The target is subunit IIB of a bacterial ascorbate transporter of the phosphotransferase system (PTS).

Target sequence: MKITVVCGNGLGTSLMMEMSIKSILKDLSVSADVDHVDLGSAKGTPSDIYVGTKDIAEQLAAQSVAGKIVALENMIDKKAMRERLSVVLTELGAL

Starting design, a helical minibinder of 88 residues: SRRMMEEMIRDLKEQAREQGDEPLYRAFQKILRYFREGKLKSRRSVERYFWKAYYEALKETGAEDSEEAREPAEQYLEVLIDIFEELQ

Computed backbone of the complex, before any changes:
Amino acid sequence: MKITVVCGNGLGTSLMMEMSIKSILKDLSVSADVDHVDLGSAKGTPSDIYVGTKDIAEQLAAQSVAGKIVALENMIDKKAMRERLSVVLTELGAL
Amino acid sequence: SRRMMEEMIRDLKEQAREQGDEPLYRAFQKILRYFREGKLKSRRSVERYFWKAYYEALKETGAEDSEEAREPAEQYLEVLIDIFEELQ
Repeated sequence: MKITVVCGNGLGTSLMMEMSIKSILKDLSVSADVDHVDLGSAKGTPSDIYVGTKDIAEQLAAQSVAGKIVALENMIDKKAMRERLSVVLTELGAL
Repeated sequence: SRRMMEEMIRDLKEQAREQGDEPLYRAFQKILRYFREGKLKSRRSVERYFWKAYYEALKETGAEDSEEAREPAEQYLEVLIDIFEELQ
């Protein structure tokens, strides 16, 4: 399973989100490869789940990426992130 | 690395500024100084200096201590702890 963080901002923000997602997956006992790319590279990076802010999620939907799109309103709120990831992971049969 | 940890702490500070949380923004200015002074070495020291910085910043800005104000601060602390536990 591949999860890709899509960010238009600097490296630190992308890594922060990636680390939070890895922490959540560990808590949920889900195995996945987590990586990050900028928005321009997202379509060329096949993934089961794309994660980004609301703006980026809308742009990913417009690009017709094949994976599930998780939109986050607050990149600091791990509780909300876990809840939204859990829904999508269940839909994909990983939970 | 120490360079990457500093970058991530700066990103948290800028996120607080973008959210308009002045006490939290000032708290992260202090947290960056503590990091550069070598005071943030463990989970316990991160928690201690975070709350020290946060309450000093509340006093400086005249903001009230409330559960609503502390909720975002607690979210930022959790992320800060993750940074230190992952990147040690």

The site on the target combines a helical stretch (Leu11, Gly12, Leu15, Met16, Met19, Ser20, Lys22 and Ser23) with a loop running from Glu73 to Asp77 and the helix residue that follows it, Lys78. All structures and outcomes described here are computed predictions, and none has been tested by experiment.

## Step 1: Q75E + Y76W

The starting design has no reliable placement on the target, so Gln75 and Tyr76, in its fourth helix, have no contacts to assign. Once Q75E + Y76W is made, the binder is predicted to grip the target more loosely. The added acid and larger ring leave the placement uncertain, and the swaps are dropped.

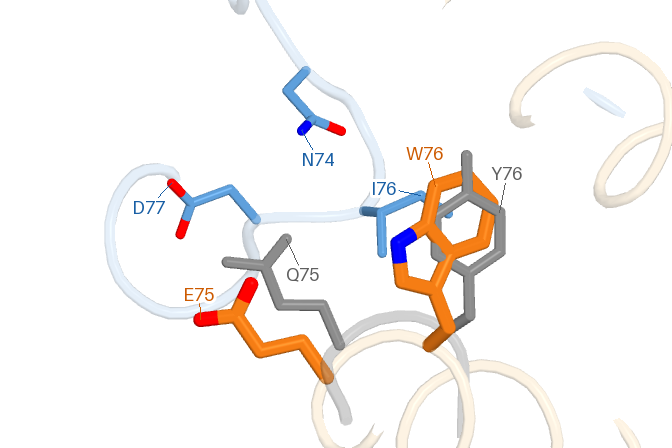
Q75E + Y76W with target Asn74, Ile76 and Asp77, showing old side chains in gray, new ones in orange and target residues in blue. Only one of the repeated predictions is pictured each time, with dashes for its possible hydrogen bonds; the text goes by what most predictions agree on, which may be fewer bonds.

## Step 2: L12K + E86D

Binder Leu12 in helix 1 and Glu86 in helix 4 likewise have no defined partners. The L12K + E86D variant shows poorer predicted binding than the start. A charge in place of leucine may disturb hydrophobic packing, but there is no dependable complex in which to check this.

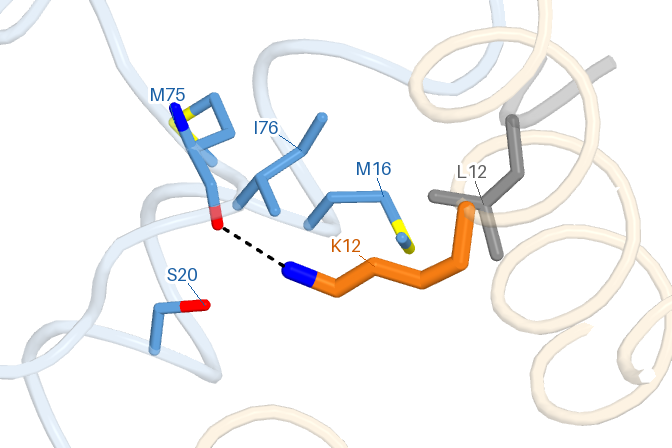
L12K with target Met16, Ser20, Met75 and Ile76.

## Step 3: Y76Q + E78L

These swaps remove a ring and an acid from helix 4, neither with an established contact. The model suggests that Y76Q + E78L leaves affinity lower than before. The binder's position stays unresolved, so contacts cannot explain the loss.

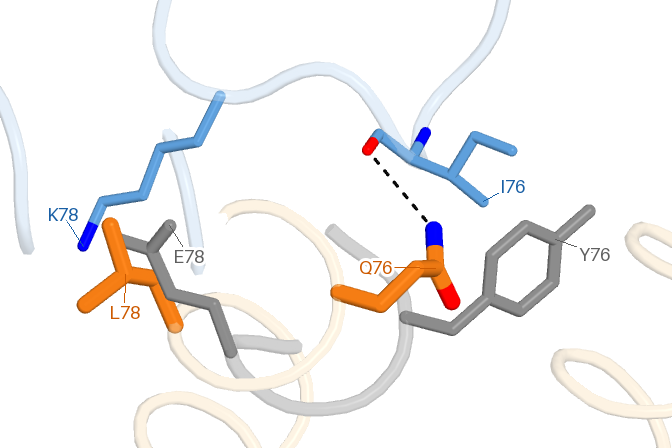
Y76Q + E78L with target Ile76 and Lys78.

## Step 4: E78D

Binder Glu78, still without a known partner, is shortened by a methylene group. With E78D, the binder is expected to hold the target about as tightly as the start does. Asp78 forms a salt bridge with target Lys78, but this pairing apparently adds little, and the starting design is retained.

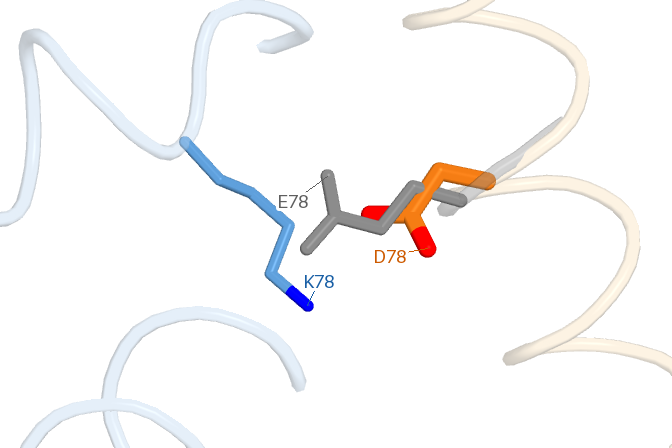
E78D with target Lys78.

## Step 5: E78I + D82L

Binder Glu78 and Asp82, a helical turn apart and without assigned contacts, both become hydrophobic. The E78I + D82L variant shows weaker computed binding. No settled arrangement emerges, so any cost of removing the acids remains conjecture.

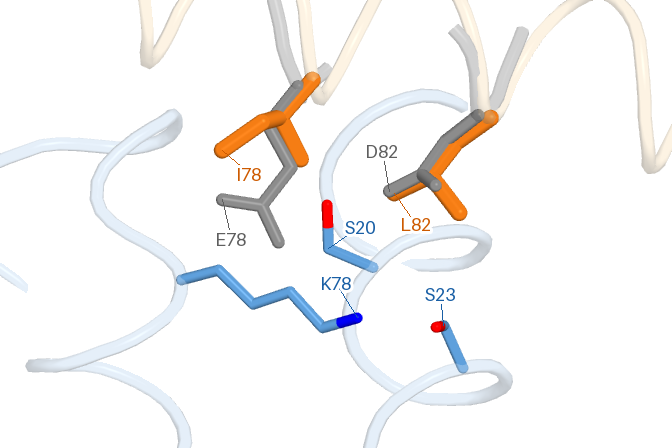
E78I + D82L with target Ser20, Ser23 and Lys78.

## Step 6: E7F + Q15Y

In helix 1, binder Glu7 and Gln15 have no defined contacts, and both become aromatic. The model suggests that E7F + Q15Y leaves affinity far higher than before, making this the best design so far.

The binder now takes a definite position. Its Phe7 rests against target Gly12 and Leu15, while its Tyr15 lies against target Met75 and Ile76 and hydrogen bonds to the Met75 backbone. Glycine leaves room for a flat ring to approach a helix, and tyrosine can cover nonpolar surface while offering a hydroxyl to a loop. The rings plausibly anchor helix 1 to both parts of the site, though their contributions cannot be separated.

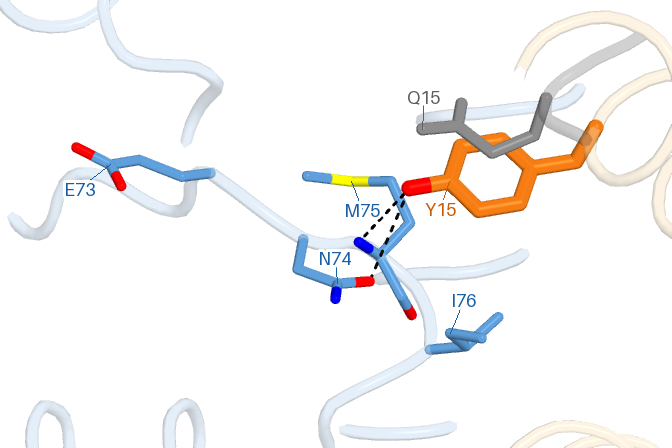
Q15Y with target Glu73, Asn74, Met75 and Ile76.

## Step 7: F7V + Y76F

Binder Phe7 touches target Gly12 and Leu15, and binder Tyr76 touches target Ile76. Once F7V + Y76F is made, the predicted grip is looser than that of the best design so far.

Phe76 keeps the Ile76 contact, but Val7 finds no lasting partner. The binder also loses the Tyr15 hydrogen bond, the packing of Asp82 against target Ser23 and that of Ile83 against target Met19. Valine may be too short to hold its end of the interface in place, although the missing hydroxyl at position 76 could also matter.

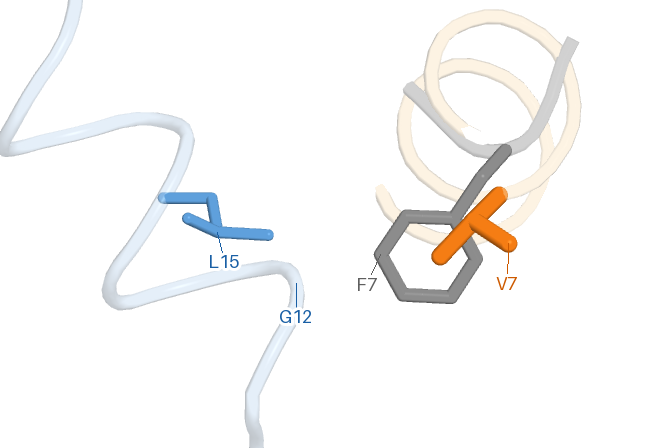
F7V with target Gly12 and Leu15.

## Step 8: Q75M + D82I

Binder Gln75 lies against target Ile76. Binder Asp82 meets target Ser23 through a hydrogen bond and target Lys78 through a salt bridge. The Q75M + D82I variant shows poorer modelled binding.

The binder's new Met75 touches target Ile76 and Asp77, and its Ile82 touches target Met19 and Lys78. Helix 1 gains contacts, but binder Phe7 leaves target Leu15 and binder Ile83 leaves target Met19. The new contacts seemingly fail to repay the lost polar bonds and altered packing.

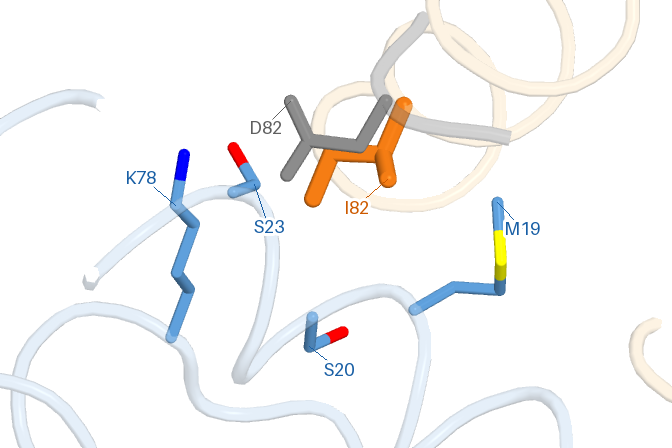
D82I with target Met19, Ser20, Ser23 and Lys78.

## Step 9: V79Y + D82Q

Binder Val79 sits against target Met16 and Ile76, a turn from Asp82 and its bonds to target Ser23 and Lys78. The model suggests that V79Y + D82Q lowers affinity.

Tyr79 retains only Met16, and Gln82 exchanges the aspartate's partners for target Met19, bonding to its backbone. Tyrosine may be too bulky for the space valine occupies between helix and loop, but the simultaneous loss of charge clouds that reading.

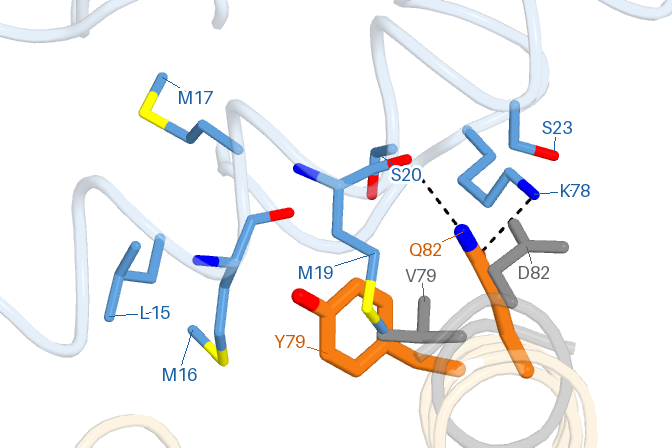
V79Y + D82Q with target Leu15, Met16, Met17, Met19, Ser20, Ser23 and Lys78.

## Step 10: E78Y + E86H

Binder Glu78 forms a salt bridge with target Lys78, and binder Glu86 rests on target Met19. With E78Y + E86H, the binder is expected to hold the target less tightly.

Tyr78 makes no persistent contact, and His86 only grazes target Met19 and Ser23. Binder Asp82 also loses Ser23, while helix 1 rearranges its contacts. A less secure seating of helix 4 is a likely cause.

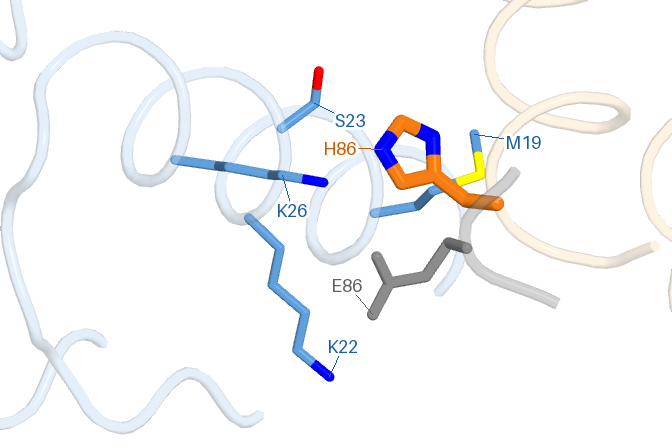
E86H with target Met19, Lys22, Ser23 and Lys26.

## Step 11: L12I + Y15V

Binder Leu12 touches target Met16, while binder Tyr15 engages the target loop at Met75 and Ile76. The L12I + Y15V variant shows far poorer predicted binding, and its placement is no longer reliable. Valine has neither the reach nor the hydroxyl of tyrosine. Both new residues also branch at the beta carbon, which may weaken helix 1.

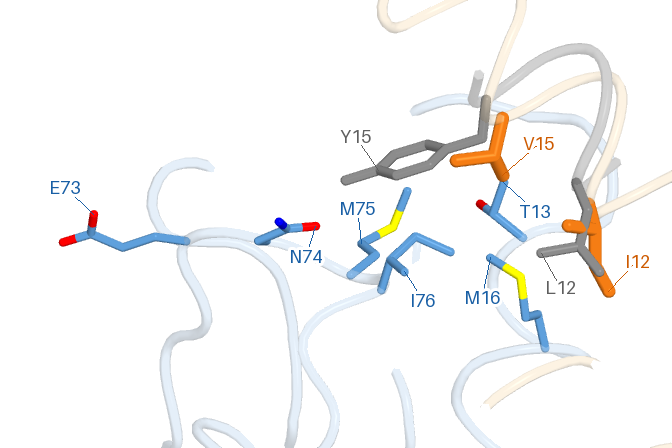
L12I + Y15V with target Thr13, Met16, Glu73, Asn74, Met75 and Ile76.

## Step 12: D11Q + Q75E

Binder Asp11 lies against target Gly12, and binder Gln75 against target Ile76. The model suggests that D11Q + Q75E leaves affinity lower than before.

Both contacts survive, but Glu75 brings a negative charge close to target Asp77, and binder Phe7 slips off target Leu15. Repulsion between the acids is a plausible cause, though this step does not isolate it.

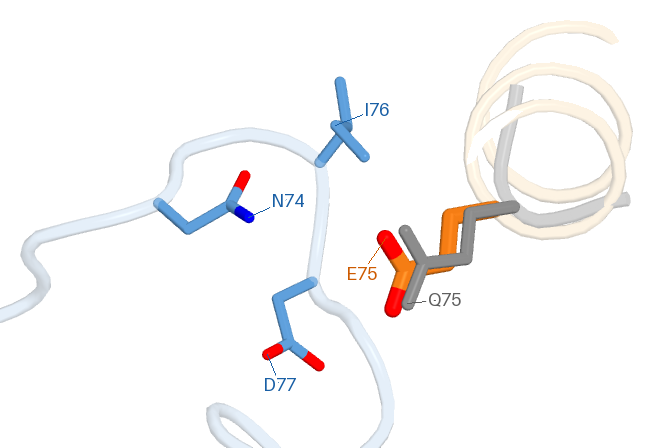
Q75E with target Asn74, Ile76 and Asp77.

## Step 13: D11N

Binder Asp11, beside target Gly12, becomes an amide of nearly the same size. Once D11N is made, the binder is predicted to grip more tightly, and the swap joins Phe7 and Tyr15 in the best design so far.

Asn11 still touches Gly12, and binder Phe7 loses target Leu15, so the contacts do not explain the gain. A neutral side chain may simply cost less to withdraw from water where an acid has no positive partner.

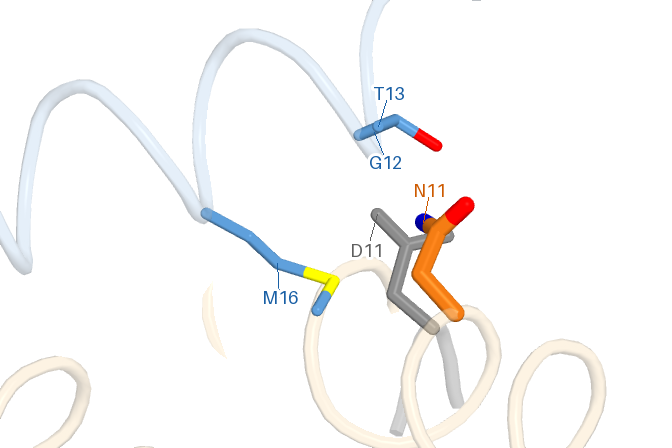
D11N with target Gly12, Thr13 and Met16.

## Step 14: I83H

Binder Ile83, in helix 4, rests against target Met19. The I83H variant shows weaker computed binding.

His83 still reaches Met19, but contacts shift along helix 1: binder Phe7 moves from target Gly12 to Leu15, and target Met16 exchanges binder Leu12 for Asn11 and Tyr15. A polar ring probably suits the methionine surface less well than an aliphatic side chain does.

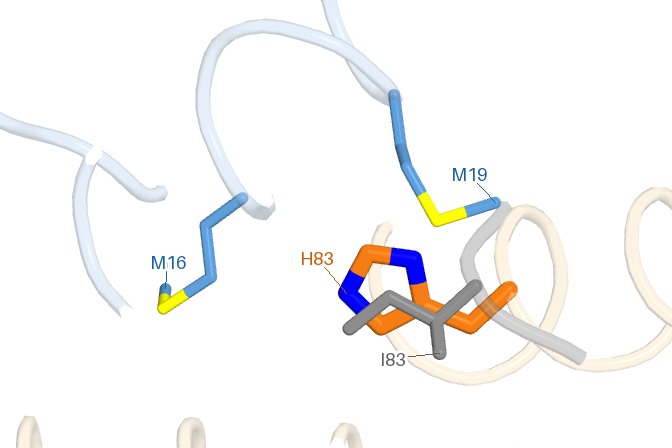
I83H with target Met16 and Met19.

## Step 15: M8A + Y15Q

Binder Met8 covers target Leu15 and Met16, and binder Tyr15 holds target Met75 and Ile76. The model suggests that M8A + Y15Q leaves affinity far lower, with no trustworthy arrangement of the complex. Both swaps remove nonpolar surface from helix 1. The parallel with step 11 points toward Tyr15, although each time another interface residue changes with it.

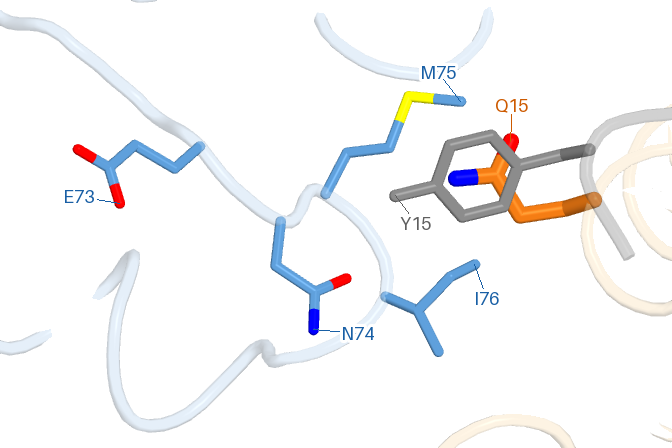
Y15Q with target Glu73, Asn74, Met75 and Ile76.

## Step 16: N11S + E86Q

Binder Asn11 touches target Gly12. Binder Glu86 rests on target Met19 and, in this design, forms a salt bridge with target Lys22. With N11S + E86Q, the binder is expected to hold more tightly, and both swaps are carried forward.

Ser11 keeps the Gly12 contact. Gln86 stays against Met19 and trades the salt bridge for a hydrogen bond to that residue's backbone, while binder Tyr15 gains target Met16. The small serine may permit a closer approach, and the backbone bond may be worth more than the ion pair. Either swap or both could be responsible.

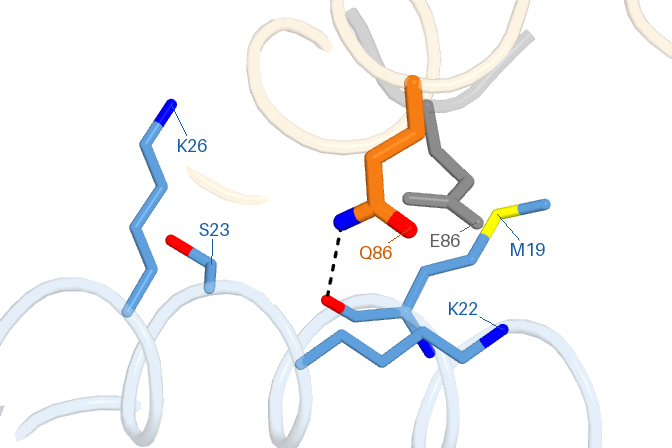
E86Q with target Met19, Lys22, Ser23 and Lys26.

## Step 17: D82V

Binder Asp82 still bonds to target Ser23 and pairs with target Lys78. The D82V variant shows essentially unchanged predicted binding and is not kept.

Val82 fits against target Met19, Ser23 and Lys78, while binder Tyr15 loses target Met16. Nonpolar packing apparently offsets the polar bonds, which cautions against blaming the losses in steps 5, 8 and 9 on removal of Asp82 alone.

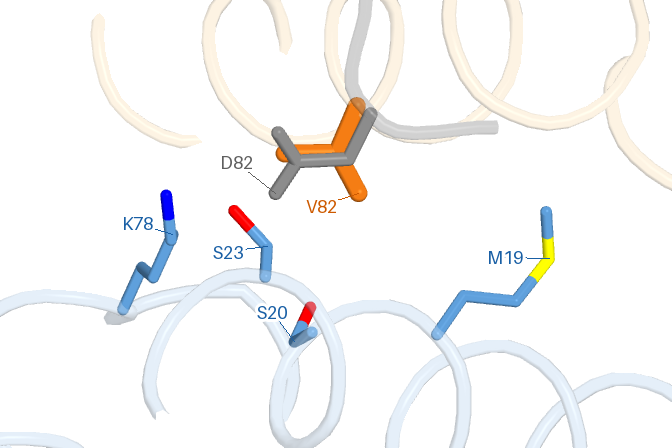
D82V with target Met19, Ser20, Ser23 and Lys78.

## Step 18: L12Y + E78Y

Binder Leu12 touches target Met16, and binder Glu78 pairs with target Lys78. The model suggests that L12Y + E78Y leaves affinity about where it was, and the swaps are not adopted.

Tyr12 spans target Met16 and Ile76, whereas Tyr78 has no stable partner. Binder Met8 gains target Met19, and binder Ser11 loses target Gly12. Added packing may balance the missing salt bridge, or both swaps may matter little.

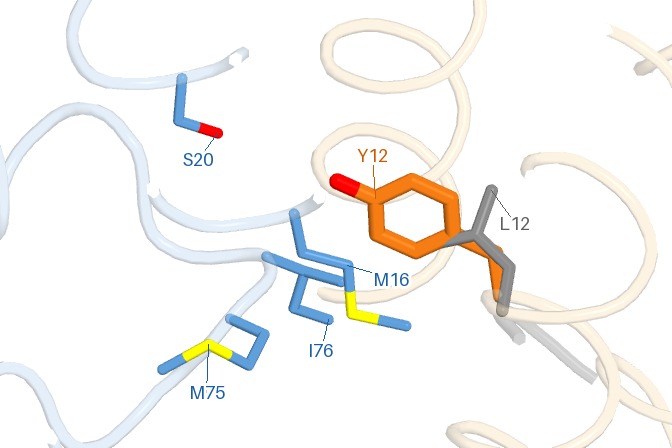
L12Y with target Met16, Ser20, Met75 and Ile76.

## The resulting design

The best design overall carries E7F + D11S + Q15Y + E86Q relative to the start. Its predicted binding is far better, and its interface is modelled with confidence.

Final sequence: SRRMMEFMIRSLKEYAREQGDEPLYRAFQKILRYFREGKLKSRRSVERYFWKAYYEALKETGAEDSEEAREPAEQYLEVLIDIFEQLQ

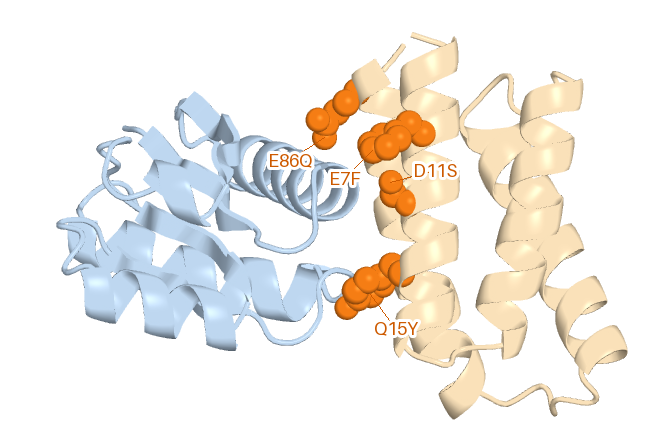
The whole final complex, with the target in pale blue, the binder in pale orange and side chains that differ from the start as orange spheres.

## What the target asks of a binder

The predictions favor aromatic residues two turns apart on binder helix 1: Phe7 against target Leu11, Gly12 and Leu15, and Tyr15 against target Met16, Met75 and Ile76, with a hydrogen bond to the loop backbone. Between them, binder Met8 and Leu12 supply hydrophobic cover for target Met16, and position 11 does best with a small, neutral side chain facing target Gly12.

On helix 4, the favored design places Gln75, Tyr76 and a compact Val79 around target Ile76, and Ile83, Leu87 and a hydrogen-bonding Gln86 around target Met19. Binder Glu78 and Asp82 complement target Lys78, but neither acid appears indispensable, and valine serves about equally at 82.

The predictions argue against histidine at binder position 83 and aspartate at 11. With less certainty, because the swaps come in pairs, they also disfavor an acid at 75 near target Asp77, a bulky ring at 79, a short side chain at 7 and, above all, the loss of tyrosine at 15.